# Reading a nanobody interface with an anti-sigma factor antagonist

The target, an anti-sigma factor antagonist from Conexibacter (possibly one domain of it): MTIEHDIGNAHDGPFGLHAAKLGGTYRMRLRGEFDLAAVETVEDALARAFDGDTQLLEIDLGQLTFLDSSGLRTILEARDRAASSGVRLRLVRGIEPVQRVFAITGLEASLPFADEPCG

The starting binder, a 124-residue nanobody: QVQLQQSGGGLVQAGGSLRLSCAASGRTSRIFHMGWFRQAPGKEREFVGGIDNSDSLITYADSVRGRFTISRDDAKATVYLQMNSLKPEDTAVYYCATLINPRSRGPKGMEIIWGQGTQVTVSS

In silico complex, binder last:
């Protein structure tokens, strides 16, 4: 029987992260501004995700208010590591200003964004 | 205050080549990424390719991979799109776009500035 584990919260100024594991799914929910100041916090959580028996890594961008090049590169590194580790990656879409970064760089179609009905 | 000026384009026979330019002016140190999109009549605007400010991320749409090449001249803040082996389905208005780090963090996030568009027509 798989029990959900709350990995905890991490805050770095205007940035926050909540991570939890349920069975083979490691879920990271990001909040606020994902820029250079947040990178170490996200990388630490990713290291924990890849250090266990994770089968699905979910990164939820829904509560981000800002994403820049540092945040983008961190997400791309997570994708590359997931692929090399045999871990499936799923991204939950963020708000329009966040998704704009992925759209203009041409990465939105090549990243595994969840297809959620939004009304 | 970033402005984009596109140049190049025109009419070319299938199999031919064209080179598009997108020159940025103003506060160009804030540019994170420059890319190309195209829109054919009656179709949605689609991504063609792009390059970040460090040249570490260069991306192409599958439909143009191997035929189009993006390069950048940092001194001129200019991105080029070299289009080879052109096909009639490449006919479109081509737009350059740039992703700009904002001067201050607001609710809009990073900014997008679009060029004016350049017609490319490939005849069979």
């Amino acid at each position: 029987m798989t029990i959900e584990h709350d990995i905890g919260n991490a805050h770095d100024g205007p940035f926050g992260l909540h991570a939890a594991k349920l069975g083979g799914t490691y879920r990271m929910r990001l909040r606020g501004e994902f820029d250079l100041a947040a990178v170490e916090t996200v990388e630490d959580a990713l290291a924990r995700a890849f250090d266990g028996d994770t089968q699905l890594l979910e990164i939820d961008l829904g509560q981000l208010t800002f994403l820049d090049s540092s945040g983008l590169r961190t997400i791309l590194e997570a994708r590359d590591r997931a692929a090399s580790s045999g871990v499936r990656l799923r991204l939950v879409r963020g708000i329009e200003p966040v998704q704009r970064v992925f759209a203009i760089t041409g990465l939105e179609a090549s990243l595994p964004f969840a297809d959620e009905p939004c009304g | 205050q970033v402005q984009l000026q596109q140049s190049g384009g025109g009419l070319v026979q299938a199999g031919g080549s064209l080179r598009l330019s997108c020159a940025a002016s103003g506060r160009t140190s804030r540019i994170f990424h420059m890319g190309w999109f195209r829109q054919a009549p009656g179709k949605e605007r689609e991504f063609v390719g792009g390059i970040d400010n460090s040249d570490s991320l260069i991306t192409y749409a599958d439909s143009v991979r191997g035929r189009f090449t993006i390069s950048r001249d940092d001194a001129k803040a200019t991105v080029y799109l070299q289009m080879n082996s052109l096909k009639p389905e490449d006919t479109a208005v081509y737009y350059c776009a740039t992703l700009i780090n904002p001067r201050s963090r607001g609710p809009k996030g990073m900014e997008i500035i679009w060029g004016q568009g350049t017609q490319v027509t490939v005849s069979s």

The site is largely helical. Target S69, L72, R73 and L76 face the binder's CDR1 and CDR2 loops. A mostly nonpolar stretch from target P97 to L107 meets CDR3 and the framework, and an adjoining loop region presents target F66 and the acidic E33 and D35. Numbering is sequential along each chain and follows no antibody scheme.

However plausible they look, all structures and binding effects here are predicted, not measured. Each variant is made from, and compared with, the best design so far, called the incumbent.

## The helix around target S69

The first variant combines F32T in CDR1 with D55L in CDR2. Binder F32 rests against target S69 and L72, while D55 has no lasting contact. The pair is predicted to stabilize the complex, and the variant becomes the incumbent. T32 only grazes target S69, but L55 now lies against target L72 and R73. Leucine probably suits that surface better than aspartate, since both a leucine and the stem of an arginine offer it hydrocarbon.

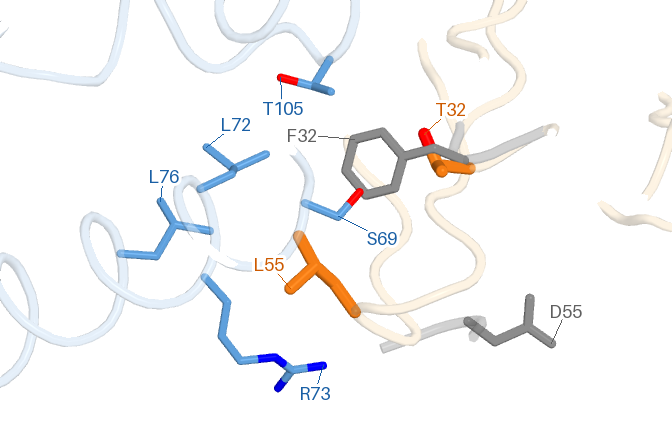
F32T and D55L, with old side chains in gray, new ones in orange, and target S69, L72, R73, L76 and T105 in blue. These views use one predicted model apiece and draw its polar contacts as dashes; the discussion ignores those that don't recur across predictions.

Next come D52S, S54G and L99V. Binder D52 and S54 both brush target S69, and L99, in CDR3, sits on target V101 and I104. This variant is far inferior by the score. V99 keeps only target I104, and binder R105 loses its salt bridge to target D35 and its contact with F66. New hydrogen bonds from binder N53 and T59 do not compensate. Valine may be too short at 99, though the CDR2 substitutions could share the blame.

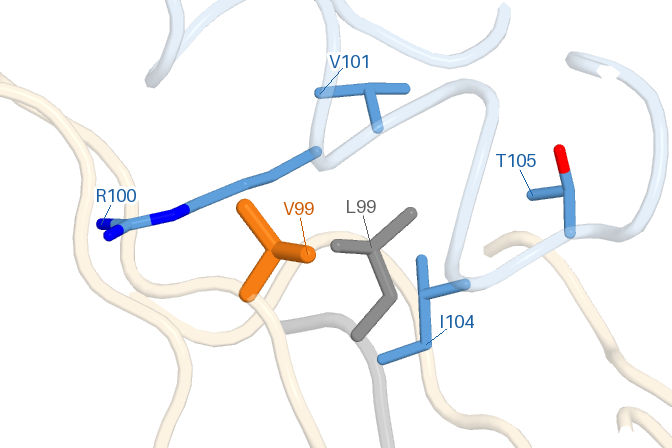
L99V beside target R100, V101, I104 and T105.

T32S and S54D alter binder residues that each lightly touch target S69. The predicted effect is neutral, so the incumbent stays. S32 remains peripheral, while D54 settles against target S69. That closer contact brings no evident advantage in this combination.

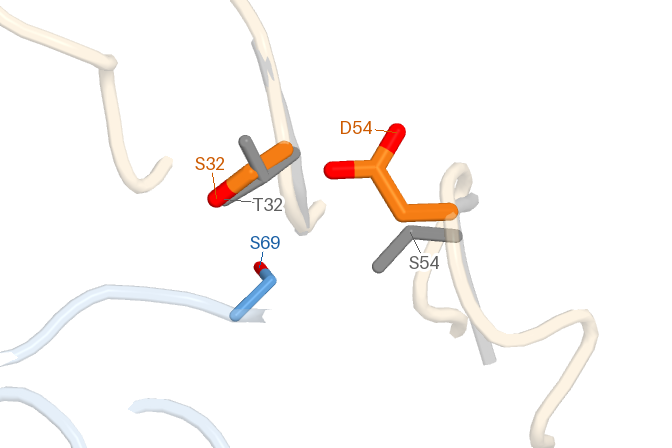
S54D and T32S around target S69.

## CDR3 and its CDR2 flank

S54V revisits the binder serine that skims target S69, and G109V replaces a CDR3 glycine that just reaches target F66 and P97. Together they are predicted to be beneficial, and both are carried forward. V54 presses on target S69 and makes a backbone hydrogen bond with R73, while V109 covers target P97. Binder K108 also takes over the salt bridges to target E33 and D35 from binder R105. Added nonpolar contact is a reasonable explanation, but neither valine can be credited alone.

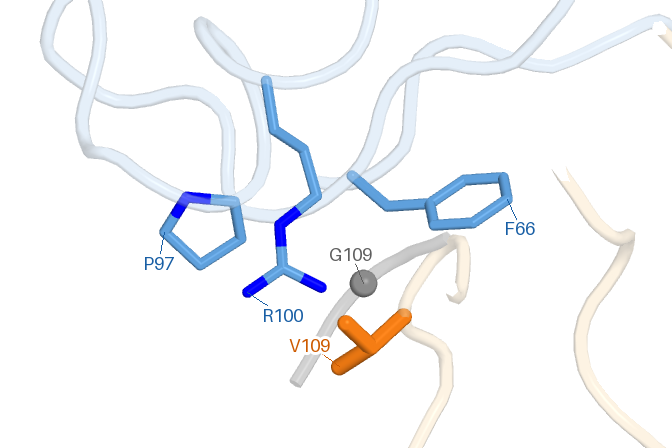
G109V with target F66, P97 and R100.

A97V and L99F enlarge two CDR3 residues: A97, at the fringe of target I104, and L99, which leans on target V101. The variant is predicted to destabilize the complex greatly. Both new side chains reach target I104, and F99 retains V101, but binder M110 loses target V101 and its backbone hydrogen bond with R100. The extra bulk seems to displace a well-seated neighbor.

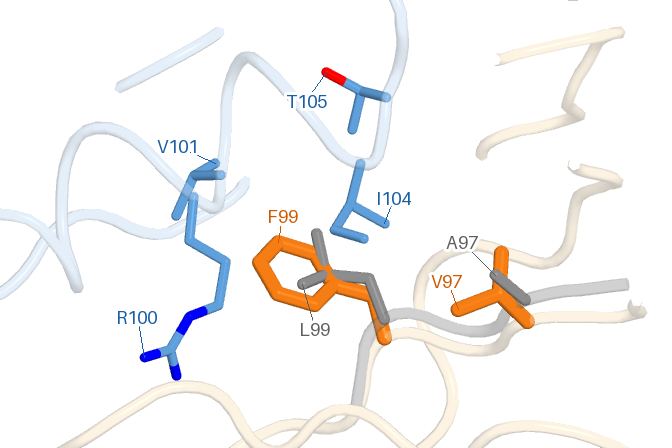
L99F and A97V against target R100, V101, I104 and T105.

In CDR2, L55V, L57V and T59S each shorten a side chain. Binder L55 covers target L72 and R73, L57 has no stable partner, and T59 grazes target T105, G106 and L107. By the score, the result is inferior. V55 holds target R73 but not L72, S59 only skims target T105, and framework W114 leaves target I104. The combined trimming may leave the interface less well filled.

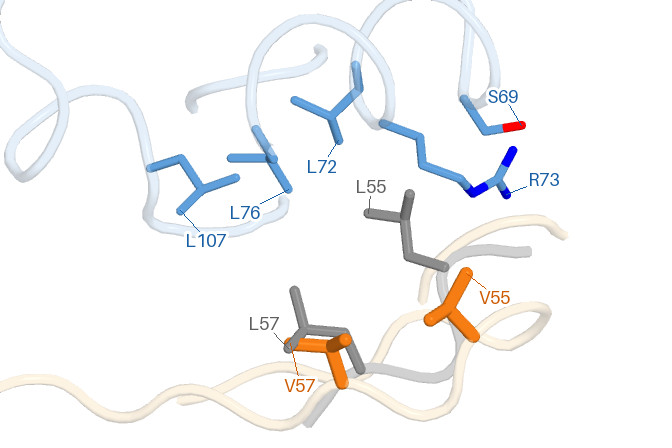
L55V and L57V near target S69, L72, R73, L76 and L107.

The next variant carries H33A and K108R. Binder H33 lies against target I104 and T105 and hydrogen bonds to the I104 backbone. K108 contacts target E33 and F66 and forms salt bridges with E33 and D35. The pair is predicted to be neutral and is not kept. R108 preserves the salt bridges and the target F66 contact, as a long cation might. A33 hardly reaches the target, and binder I112 and W114 lose target I104, losses perhaps offset by a hydrogen bond from binder T59 to the target T105 backbone.

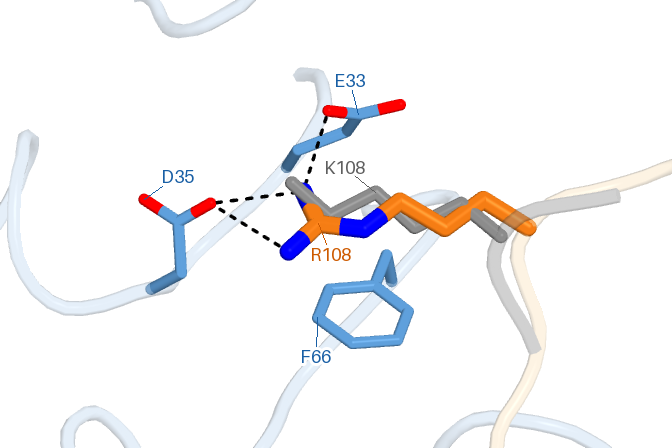
K108R facing target E33, D35 and F66.

K108R appears again, now with V54I and P102T. In the incumbent, K108 engages target E33, D35 and F66, V54 meets target S69 and R73, and P102 rests on target F66. This combination is predicted to be deleterious. R108 keeps the salt bridges, but I54 lacks the backbone hydrogen bond with target R73, and T102 leaves the target. Binder H33 and M110 also shed contacts while CDR2 gains others, so no single cause stands out.

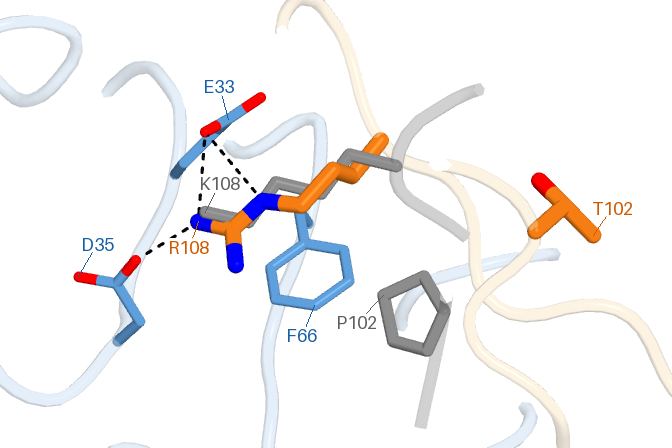
K108R and P102T with target E33, D35 and F66.

## Around target I104 and T105

T59D puts a charge where binder threonine brushes target T105, G106 and L107, and L99F again replaces the leucine on target V101. The variant is far inferior by the score. The binder cannot be placed reliably on the target, so there are no new contacts to read. Crowding at 99 would agree with the earlier phenylalanine variant, and an aspartate may be costly beside this uncharged surface.

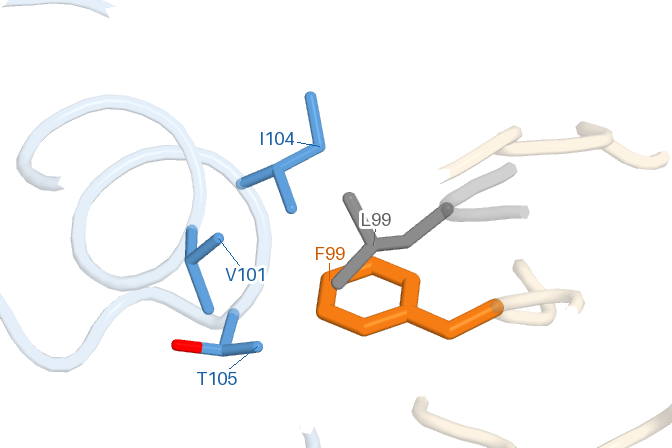
L99F near target V101, I104 and T105.

M34T, N53L and P107L change one residue in each CDR, none in sustained contact with the target. The set is predicted to stabilize the complex and gives the new incumbent. T34 just reaches target I104, while binder L53 and L107 stay out of contact. Elsewhere, binder D52 hydrogen bonds to target S69, L55 extends onto that serine, and T59 bonds to the target T105 backbone. Binder H33 and I112 lose some contacts. The benefit may come indirectly through loop shape, since the substituted residues' own contacts do not explain it.

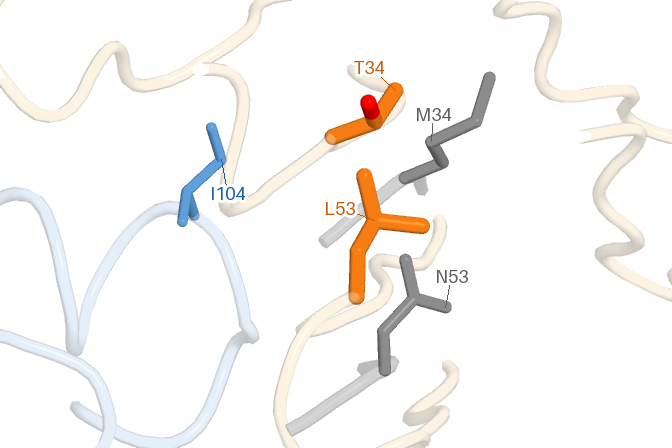
M34T and N53L, shown with target I104.

## The rims at target S69 and F66

D52S replaces the binder aspartate now hydrogen bonded to target S69, and N101T an asparagine that skims target F66. The prediction is that they destabilize the complex. Neither new residue keeps a contact, and binder T59 loses its bond to target T105. Serine may be too short to stand in for aspartate at 52. That would fit the earlier D52S variant, although neither isolates the substitution.

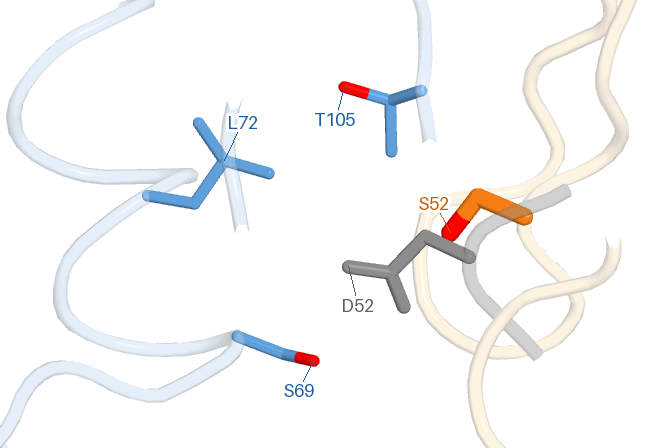
D52S with target S69, L72 and T105.

V54I is next combined with R105G and the reversion L107P. Binder V54 sits on target S69, whereas binder R105 and L107 have no regular partners. The score is essentially unchanged, and the incumbent stands. I54 still meets target S69, and the other two remain out of contact, though binder V109 loses target P97 and M110 loses target D68. The arginine appears dispensable, probably because binder K108 now serves the acidic patch.

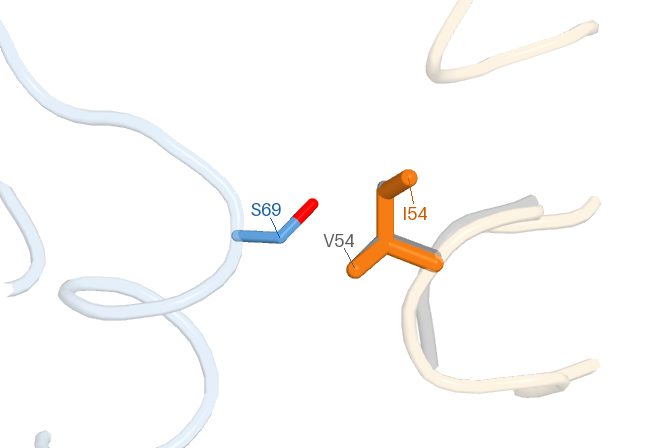
V54I beside target S69.

Within CDR3, P102L replaces the proline on target F66, and G106F a glycine that makes no steady contact. This variant is predicted to be neutral and is set aside. Neither new side chain engages the target, and binder M110 loses target D68. Binder N101 moves onto target F66, which may make up for the proline.

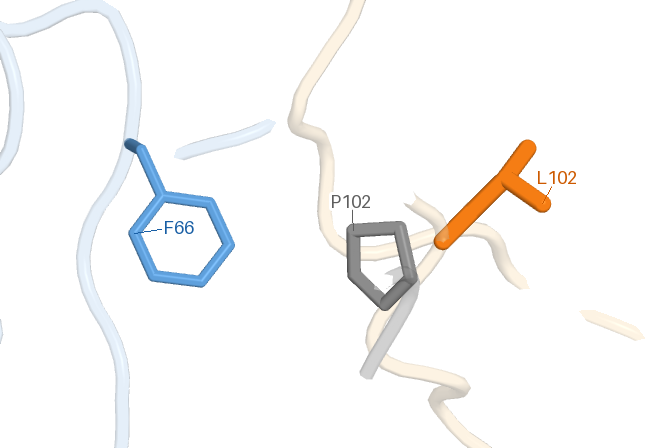
P102L next to target F66.

T34S and L55I are conservative substitutions. Binder T34 grazes target I104, and L55 spans target S69, L72 and R73. The variant is neither superior nor inferior by the score, and is not adopted. S34 behaves like threonine, I55 keeps target S69 and R73, and binder H33 gains contacts with target S69 and V101. Reaching target L72 therefore seems not to be essential.

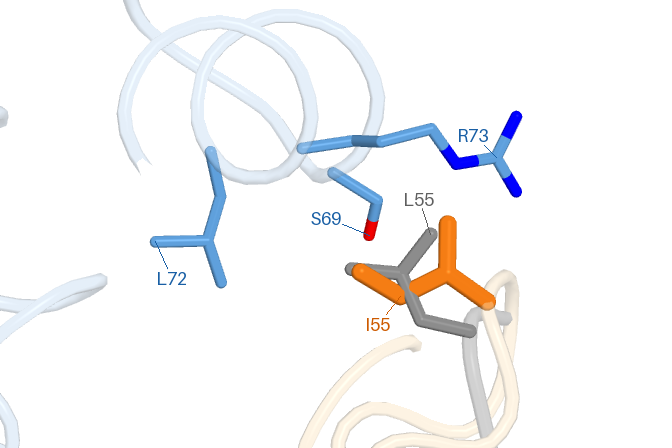
L55I against target S69, L72 and R73.

L55M, T59S and K108E span the interface. Binder L55 covers target S69, L72 and R73, T59 bonds to the target T105 backbone, and K108 lies along target E33 and F66 with a salt bridge to D35. The predicted effect is strongly deleterious. M55 loses target L72, as the tolerated isoleucine does, and S59 keeps its bond. E108, however, loses all steady contact. Repulsion from target E33 and D35 is the likeliest cause, even though binder R105 returns to pair with them.

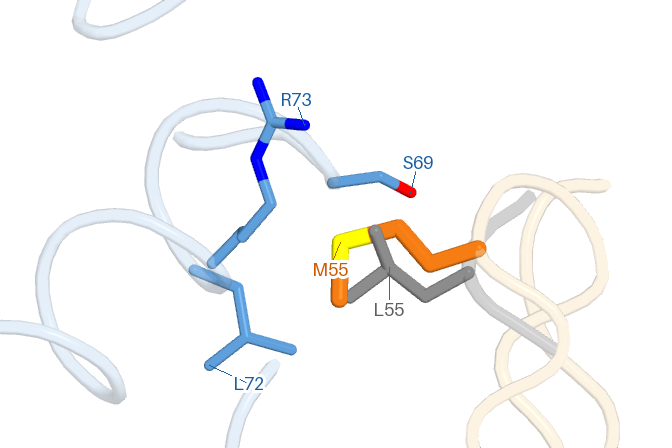
L55M with target S69, L72 and R73.

## CDR3 across target V101 and F66

L57S and L99M exchange two binder leucines. L57 lightly touches target L76 and L107, while L99 nestles against target R100, V101 and I104. A large destabilization of the complex is predicted. S57 makes no lasting contact, M99 loses target R100, binder H33 shifts from target I104 to T105, and binder D52 and V54 release target S69. Methionine may lack the shape needed at 99 despite being nonpolar, though the serine could also unsettle CDR2.

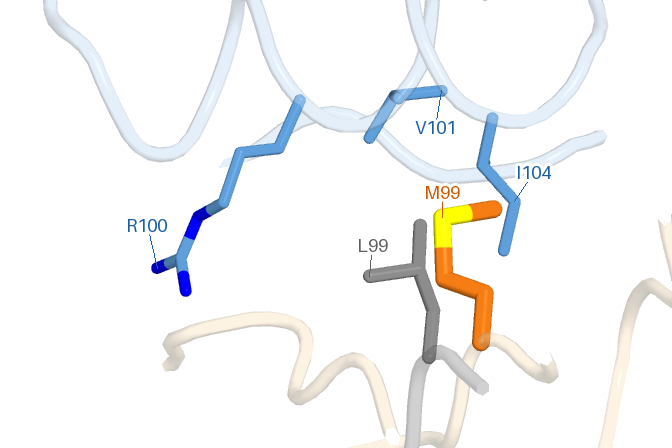
L99M among target R100, V101 and I104.

P102E and G106S bring polar groups to the binder proline on target F66 and the noncontacting glycine. They are predicted to be neutral, leaving the incumbent in place. E102 does not engage the target, S106 brushes target E33, and binder N101 again takes up target F66. Binder K108 adds a backbone hydrogen bond with target E33, while L55 loses target L72 and V109 loses target P97. An acid seems tolerable at 102, perhaps because it stays clear of the target.

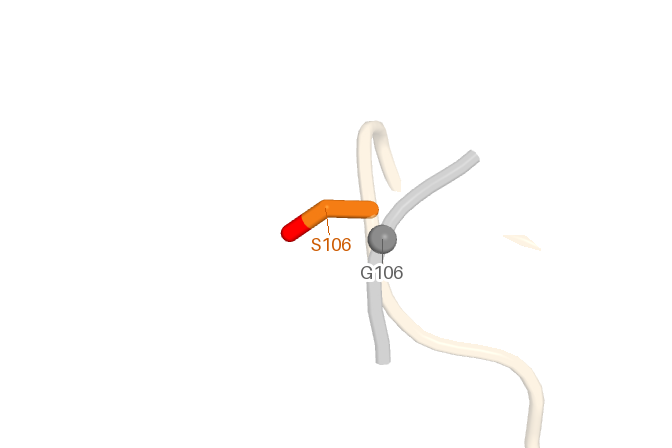
G106S, with no target residue close enough to be drawn.

G35E adds a charged side chain where binder glycine just reaches target I104, and L99N makes a polar residue of the leucine on target R100, V101 and I104. The score marks this variant as far inferior. No trustworthy arrangement of the complex emerges, so the reason can only be inferred: burying a carboxylate and an amide against nonpolar side chains would strip them of water with little in return.

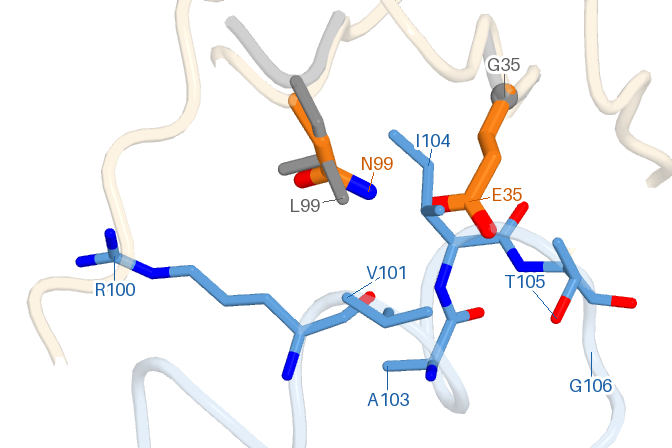
L99N and G35E laid onto the incumbent's pose, with target R100, V101, A103, I104, T105 and G106.

## The whole interface

The best design carries F32T, M34T, N53L, S54V, D55L, P107L and G109V. It is far superior to the starting nanobody by the score, and its interface is predicted with confidence.

Its sequence: QVQLQQSGGGLVQAGGSLRLSCAASGRTSRITHTGWFRQAPGKEREFVGGIDLVLSLITYADSVRGRFTISRDDAKATVYLQMNSLKPEDTAVYYCATLINPRSRGLKVMEIIWGQGTQVTVSS

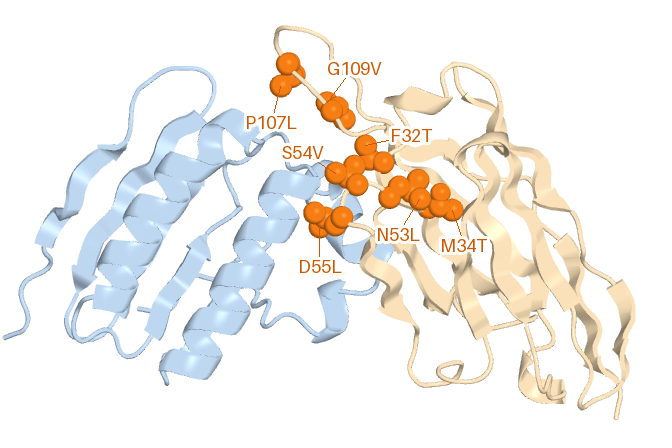
The final complex, with the target in pale blue, the binder in pale orange, and side chains that differ from the start as orange spheres.

The predictions favor a closely fitted nonpolar center. Binder L99 lies on target R100, V101 and I104, supported by H33 and F37 on target I104, F47 on target T105 and G106, and I112 on target R100. Binder M110 spans target F66, D68 and V101 and makes a backbone hydrogen bond with R100. Every variant with valine, phenylalanine, methionine or asparagine at 99 is predicted to be strongly deleterious, although each also carries other substitutions.

At the helix bearing target S69, L72 and R73, they favor branched nonpolar side chains: valine or isoleucine at binder 54, and leucine or isoleucine at 55. Binder D52 and T59 add hydrogen bonds to target S69 and the T105 backbone, respectively. On the other flank, they favor a long cation at binder 108 for target E33 and D35, with valine at 109 a reasonable partner for target P97.

Binder positions 102, 105 and 106 appear more forgiving. The changes to avoid, on these predictions, are replacing binder L99, shortening D52 to serine, putting an acid at 108, and bringing charged groups against the surface around target I104 and T105.